Side-chain substitutions in a minibinder against PqqD

The target was coenzyme PQQ synthesis protein D (PqqD) from Actinomycetes, with this sequence: MILALADGVSFRQTNTGLVMLFNRVSGIMYELNETAAEIAKIVADGATRLDELVDRMCVAFDGDSALIGEDTRRFVSDFIKLGIVTAREGED

The starting design was an 87-residue minibinder: SLLEEKRKIIEEKRKEIRKIIIEKLKEGKSFEEIKDIVSEKFFPNVDYEVVRIGGEDMPPESQMSNEEILERLLKIFAILLENVYLN

Modelled complex:
Amino acid sequence: MILALADGVSFRQTNTGLVMLFNRVSGIMYELNETAAEIAKIVADGATRLDELVDRMCVAFDGDSALIGEDTRRFVSDFIKLGIVTAREGED
Amino acid sequence: SLLEEKRKIIEEKRKEIRKIIIEKLKEGKSFEEIKDIVSEKFFPNVDYEVVRIGGEDMPPESQMSNEEILERLLKIFAILLENVYLN
Repeated sequence: MILALADGVSFRQTNTGLVMLFNRVSGIMYELNETAAEIAKIVADGATRLDELVDRMCVAFDGDSALIGEDTRRFVSDFIKLGIVTAREGED
Repeated sequence: SLLEEKRKIIEEKRKEIRKIIIEKLKEGKSFEEIKDIVSEKFFPNVDYEVVRIGGEDMPPESQMSNEEILERLLKIFAILLENVYLN
């Protein structure tokens, strides 16, 4: 599964770390917690394999890698359902 | 160029919005009150919504400092300015 921001979605970050996504098609802005923000930042930087994303999340956050991976997959699922991330076929 | 002209307009509006937010914070206005005031003045015909993802990990708006309120509002309105003037 290869992830990218959907067309019409923009990523913005302040110098203090506040992260927002804006879907200009729906008019909905998304304010993100720390975990969701890191996912969005990685995916916004370029098309990202889900397994690579999980690995990078485990590097970025302290804690149980299985729990971090579970949270990452949950946020990715939510992003896809909301139409702010697209997924295409590829190895996980 | 036209892009440079649009960027100048955005920056001037951002500065004006910043001044208004600071003024309203000094008056004791809430995040939502200030958001509505600026939206009505600068974006009266823009329909938008702000939604939190993972909000249980984020402080409620009632507990935000004035600095946090300013930063959040400026980010929201910077996004709207770009959408209005660059799209």

The binder's strand from E49 to I53 paired through backbone hydrogen bonds with the target between G27 and N33, placing binder I53 among target Y30, L32, F75, F79 and L82. The binder's third helix lay across the target's sheet, on a nonpolar patch of L18, M20, F22 and M29 bordered by R12, R24 and E31. All structures and effects on binding came from computational prediction, and none was measured.

The first variant was D57L/E71I/I79E. Binder D57 had hydrogen-bonded to target N33 and binder E71 to target T14 and T16, while I79 had rested on target R12, M20, F22 and M29. In the prediction, the set appeared highly detrimental to binding. E79 formed a salt bridge with target R12 but left M20 and F22, and the hydrogen bonds from 57 and 71 vanished. A charge on the nonpolar patch was a plausible contributor.

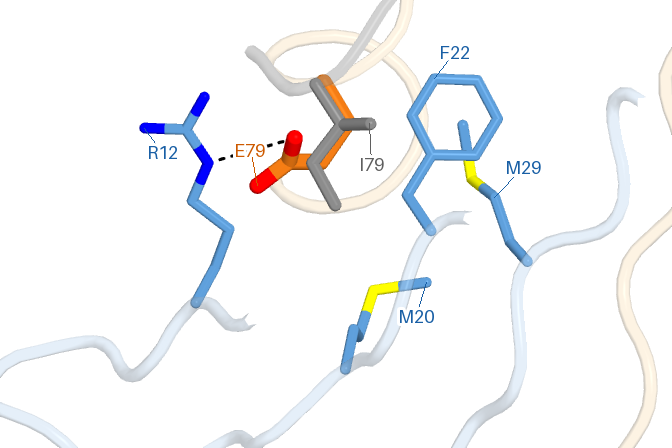
Binder I79E is shown with target R12, M20, F22 and M29, with the old side chain gray, the new one orange and the target residues blue. The close-ups each come from a single predicted structure, whose polar contacts are dashed; the discussion ignores those that don't recur across predictions.

V51Y/I79D/N87E also changed I79, along with V51, which lay against target I28 and Y30, and N87, which grazed target R24. Incorporating it was predicted to reduce affinity sharply. Y51 kept the valine's contacts, and D79 and E87 formed salt bridges with target R12 and R24, respectively. D79 lost target M20, however, suggesting that ion pairs could not replace nonpolar packing there.

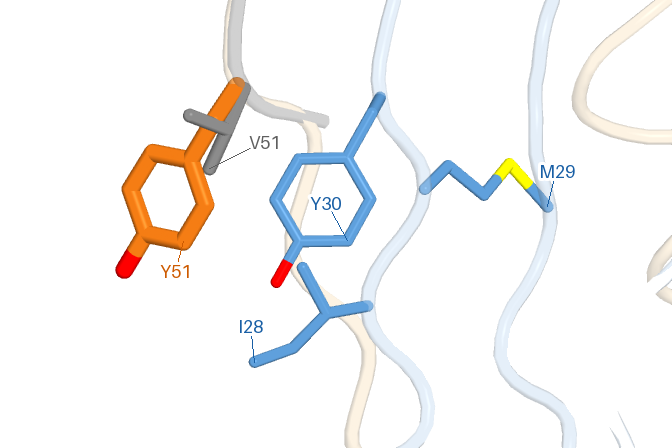
Binder V51Y is shown with target I28, M29 and Y30.

E71S/A78R/I79F replaced the threonine-bonding E71, the patch-covering I79 and A78, which had no stable contact. Against the starting design, it lost on predicted affinity. Binder F79 added target L21, but S71 and R78 made no lasting contact, and binder K75 came away from target R12 and M20. The ring may have crowded its neighbor.

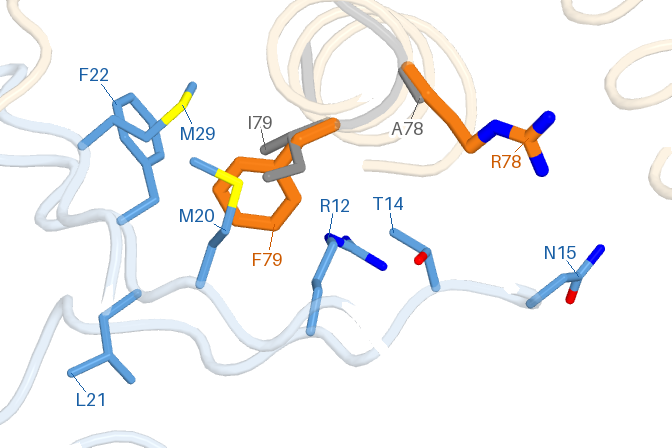
Binder I79F and A78R are shown near target R12, M20, L21 and F22, with the old binder laid onto the new pose.

E71A/E82D shortened both the partner of target T14 and T16 and the glutamate paired with target R12. Modelled binding persisted essentially unchanged. A71 only brushed target L18, while D82 kept the salt bridge. The hydrogen bonds of E71 therefore seemed dispensable, which pointed toward position 79 in the earlier losses.

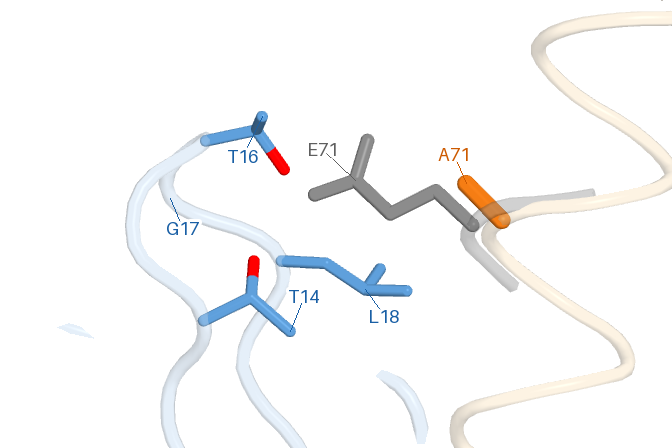
Binder E71A is shown with target T14, T16, G17 and L18.

E71D/L80Y/E82R changed the same glutamates and L80, which touched target M29. The target was expected to be bound worse than by the starting design. D71 hydrogen-bonded to target T14, N15 and T16, and Y80 added target F22, but R82 lost the salt bridge and binder I79 left target M20. Either a positive charge near target R12 or the tyrosine's bulk could have outweighed the added contacts.

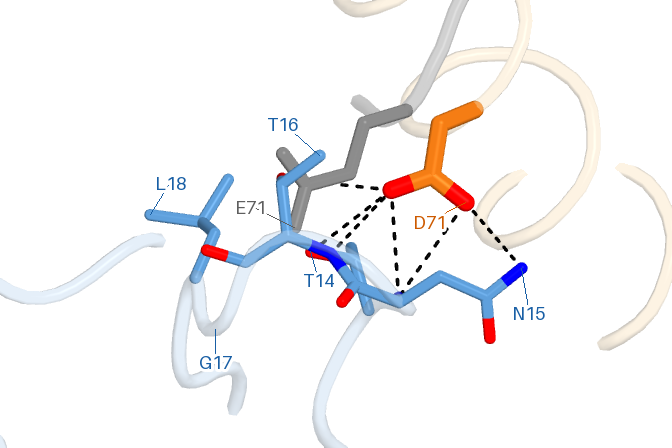
Binder E71D is shown with target T14 through L18.

K75V/A78D replaced the noncontacting A78 and a lysine that lay on target R12, T14, L18 and M20, its charge close to that of R12. The pair appeared highly beneficial to predicted binding and was carried forward as the best design so far. V75 sat on target T14 and M20, and D78 made no stable contact. Relief of charge repulsion was the likeliest reason, although D78 may have helped through longer-range attraction.

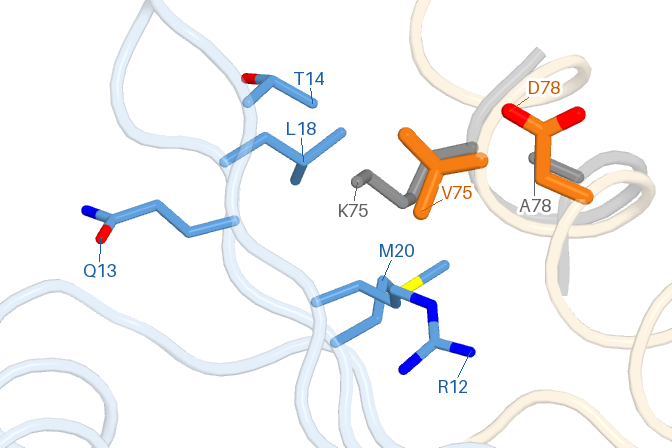
Binder K75V and A78D are shown with target R12, Q13, T14, L18 and M20.

On this background, E71Y/N87K altered E71, at target T14, T16 and L18, and N87, now resting on target R24. Incorporating the pair was predicted to reduce affinity. Y71 touched only T16, and K87 lost contact with the target. Since alanine had been tolerated at 71, the ring's size or repulsion between K87 and target R24 seemed a likelier cause than the missing hydrogen bonds.

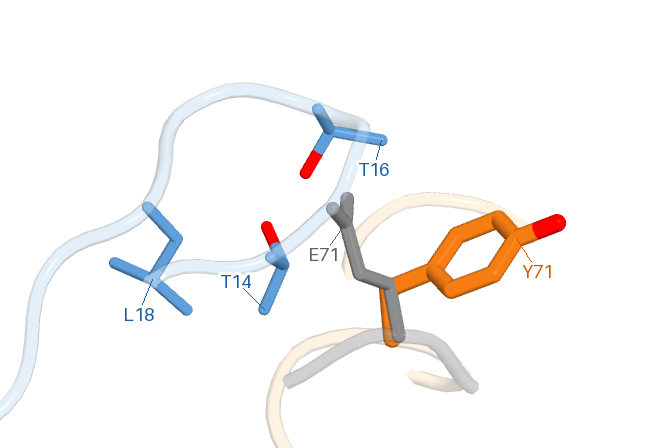
Binder E71Y is shown with target T14, T16 and L18.

I53F/N87F put rings in place of the isoleucine in the target's hydrophobic pocket and the asparagine on target R24. Against the best design so far, it lost on computed affinity. F87 stayed on R24, while F53 gave up target Y30 and reached target A36 and D78. The pocket may have suited the smaller, branched side chain better.

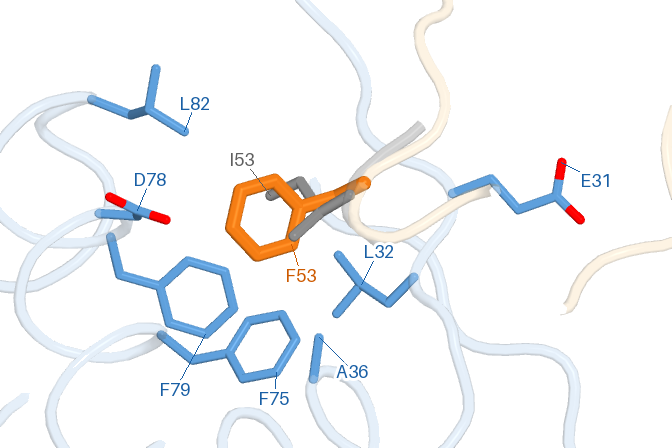
Binder I53F is shown with target E31, L32, A36, F75, D78, F79 and L82.

V50I/V51L/D57P changed V50, on target M29, V51, on target I28 and Y30, and D57, bonded to target N33. Predicted binding deteriorated greatly. Both strand positions kept their contacts, but P57 lost its bond and the adjacent binder M58 left target L32 and N33. Proline restricts the backbone and may have distorted this loop.

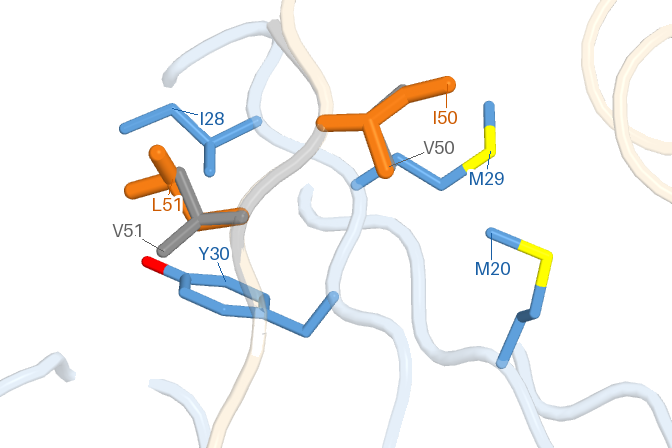
Binder V51L and V50I are shown with target M20, I28, M29 and Y30.

E61Y/V75L/N83D replaced E61, a loop residue without stable contact, V75, on target T14 and M20, and N83, on target F22. The target was expected to be bound better than by the best design so far, and this variant took its place. Y61 lay against target E31 and hydrogen-bonded to it, L75 extended to target R12 and L18, and D83 added a salt bridge with target R24. Leucine offered the original lysine's contacts without its charge, though any of the substitutions might have contributed.

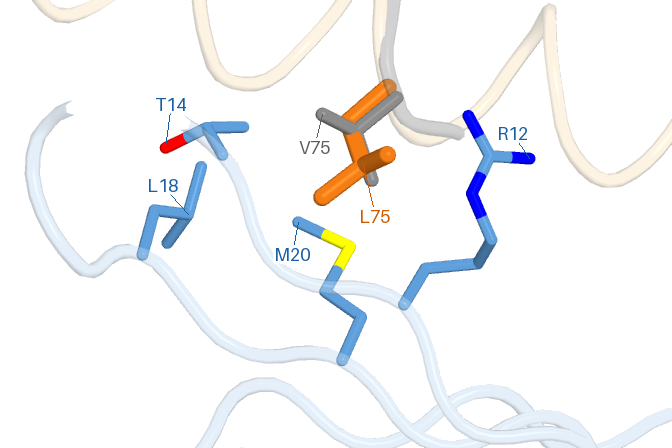
Binder V75L is shown with target R12, T14, L18 and M20.

V51Y/N87Q changed the residues then touching target Y30 and R24, respectively. It appeared inconsequential for modelled binding. Y51 added target I28 and preserved the strand pairing, while Q87 only skimmed R24. Tolerance of this tyrosine suggested that it had not caused the loss with V51Y/I79D/N87E.

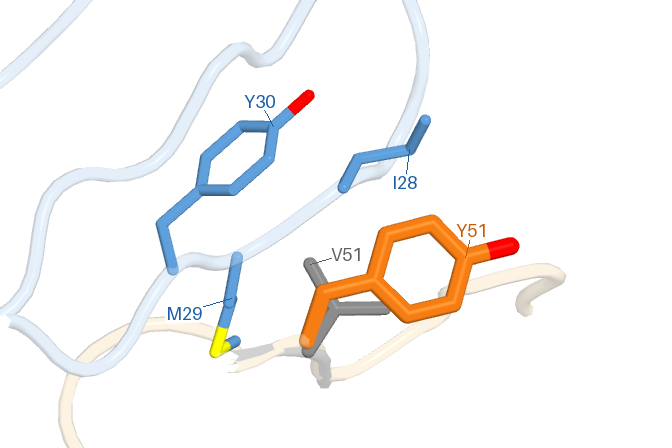
Binder V51Y is shown beside target I28, M29 and Y30.

E49D/L75F/L80A altered E49, whose backbone paired with target G27 and M29, L75, on target R12, T14, L18 and M20, and L80, on target M29. Incorporating it was predicted to leave affinity about the same. The pairing survived, and binder F75 added target Q13 and V19. A80 scarcely reached M29, but binder Y48 settled on target F22, G27 and M29, perhaps compensating.

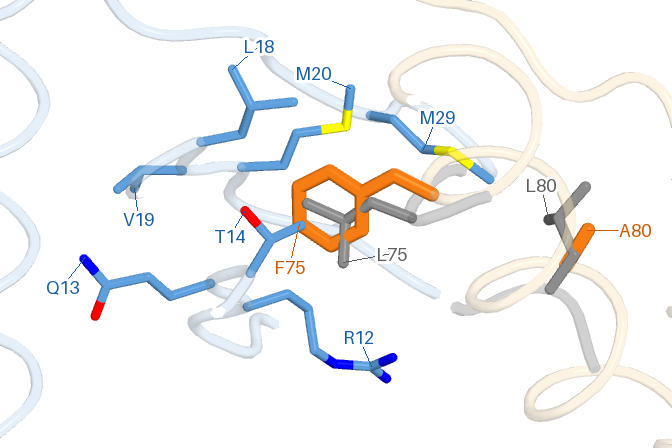
Binder L75F and L80A are shown with target R12 through T14, L18 through M20, and M29.

V51I/L75F replaced the same leucine on the target's sheet, together with the valine on target Y30. It tied with the best design so far on predicted affinity. I51 added target I28 and binder F75 again spread farther, but binder E71 lost target T14. Bulk beyond leucine seemed to exchange some contacts for others.

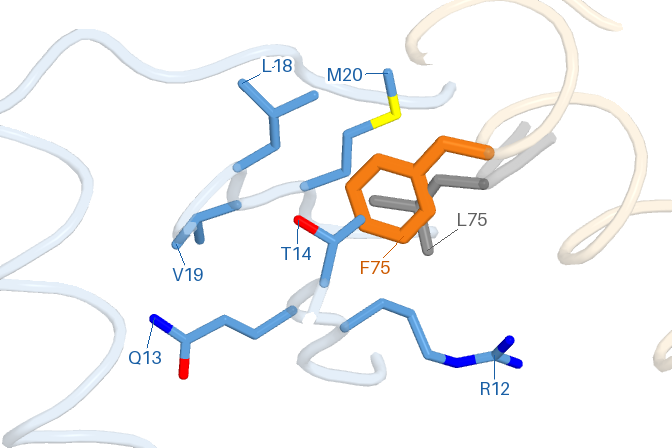
Binder L75F is shown with target R12 through T14 and L18 through M20.

V51Y/R52M changed that valine again and the arginine that formed a salt bridge with target E31. Computed binding stayed much as it was. Y51 added target I28, and M52 lay against E31. The bridge was apparently expendable, perhaps because binder Y61 and R72 also engaged that glutamate.

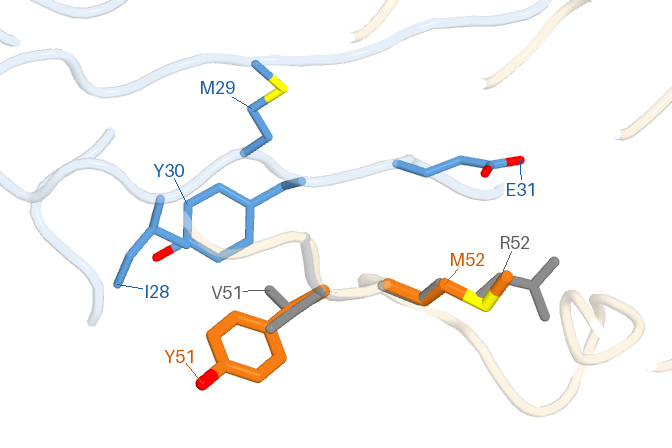
Binder V51Y and R52M are shown with target I28 through E31.

I53G/E71I/I79Y replaced I53 in the pocket, E71 at the target's threonines and I79 on the nonpolar patch. The target was expected to be bound worse than by the best design so far. G53 emptied the pocket and lost its backbone bond to target N33, and I71 touched only target T14. Y79 gained hydrogen bonds to the backbone of target S10, R12 and M20, which presumably could not make up for the vacant pocket.

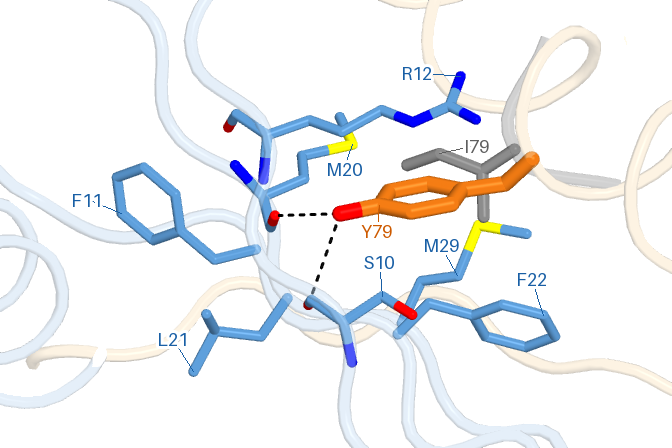
Binder I79Y is shown with target S10 through R12, M20 through F22, and M29.

E49T/D57R changed the residue backbone-paired with target G27 and M29 and the one bonded to target N33. It appeared to matter little for predicted binding. T49 kept the pairing, and R57 made no lasting contact. The bond from D57 thus seemed unnecessary, consistent with a backbone effect of the earlier proline.

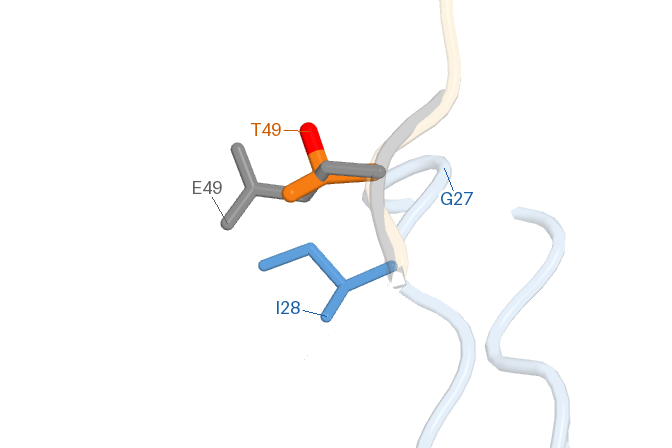
Binder E49T is shown with target G27 and I28.

E5K/M64L/D83N altered the noncontacting E5 and M64 and reverted D83, which touched target F22 and paired with target R24. Incorporating it was not predicted to alter affinity appreciably. K5 and L64 stayed clear of the target, and N83 kept only F22. The earlier gain from E61Y/V75L/N83D therefore probably owed more to Y61, L75 or both than to the salt bridge.

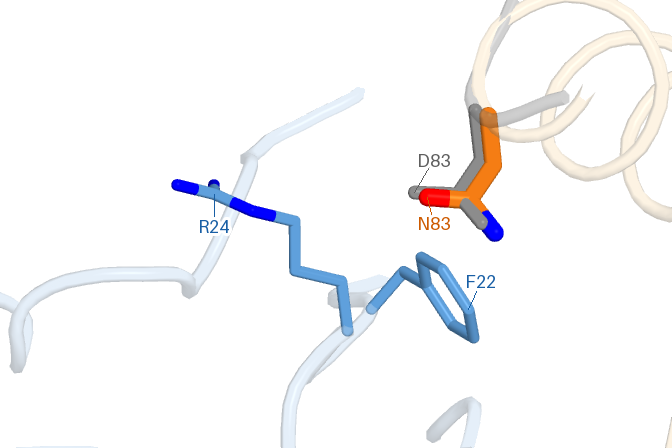
Binder D83N is shown with target F22 and R24.

The best design overall carried E61Y/K75L/A78D/N83D, had a confidently modelled interface and was predicted to bind far better than the start. Its sequence was: SLLEEKRKIIEEKRKEIRKIIIEKLKEGKSFEEIKDIVSEKFFPNVDYEVVRIGGEDMPPYSQMSNEEILERLLLIFDILLEDVYLN

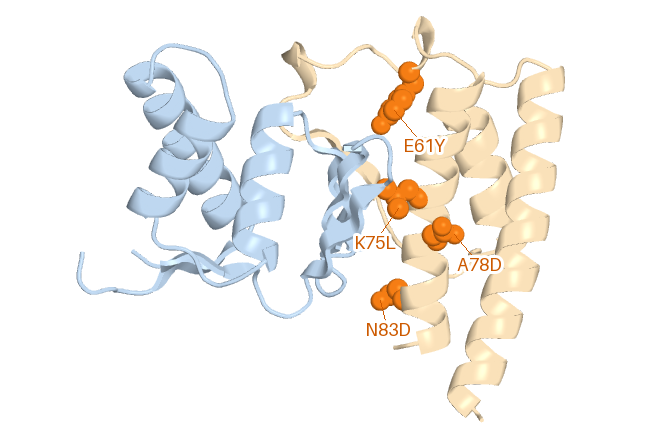
The final complex is shown with the target pale blue, the binder pale orange and the side chains that differ from the start as orange spheres.

The predictions favored a binder that paired its strand with target G27 through N33, filled the adjoining pocket with I53 and covered the target's sheet with nonpolar side chains at binder positions 75, 76 and 79. Position 75 did best uncharged, with leucine and phenylalanine comparable. Every variant that replaced isoleucine at 53 or 79 fared worse, though always alongside other substitutions. Around this core, the favored binder placed an acid at 82 against target R12, and Y61 and R72 against target E31, while binder positions 49, 51, 52 and 83 accepted some variety. The predictions argued against positive charges near target R12 and R24, an acid at binder position 79, an empty or overfilled pocket, and proline in the loop at 57.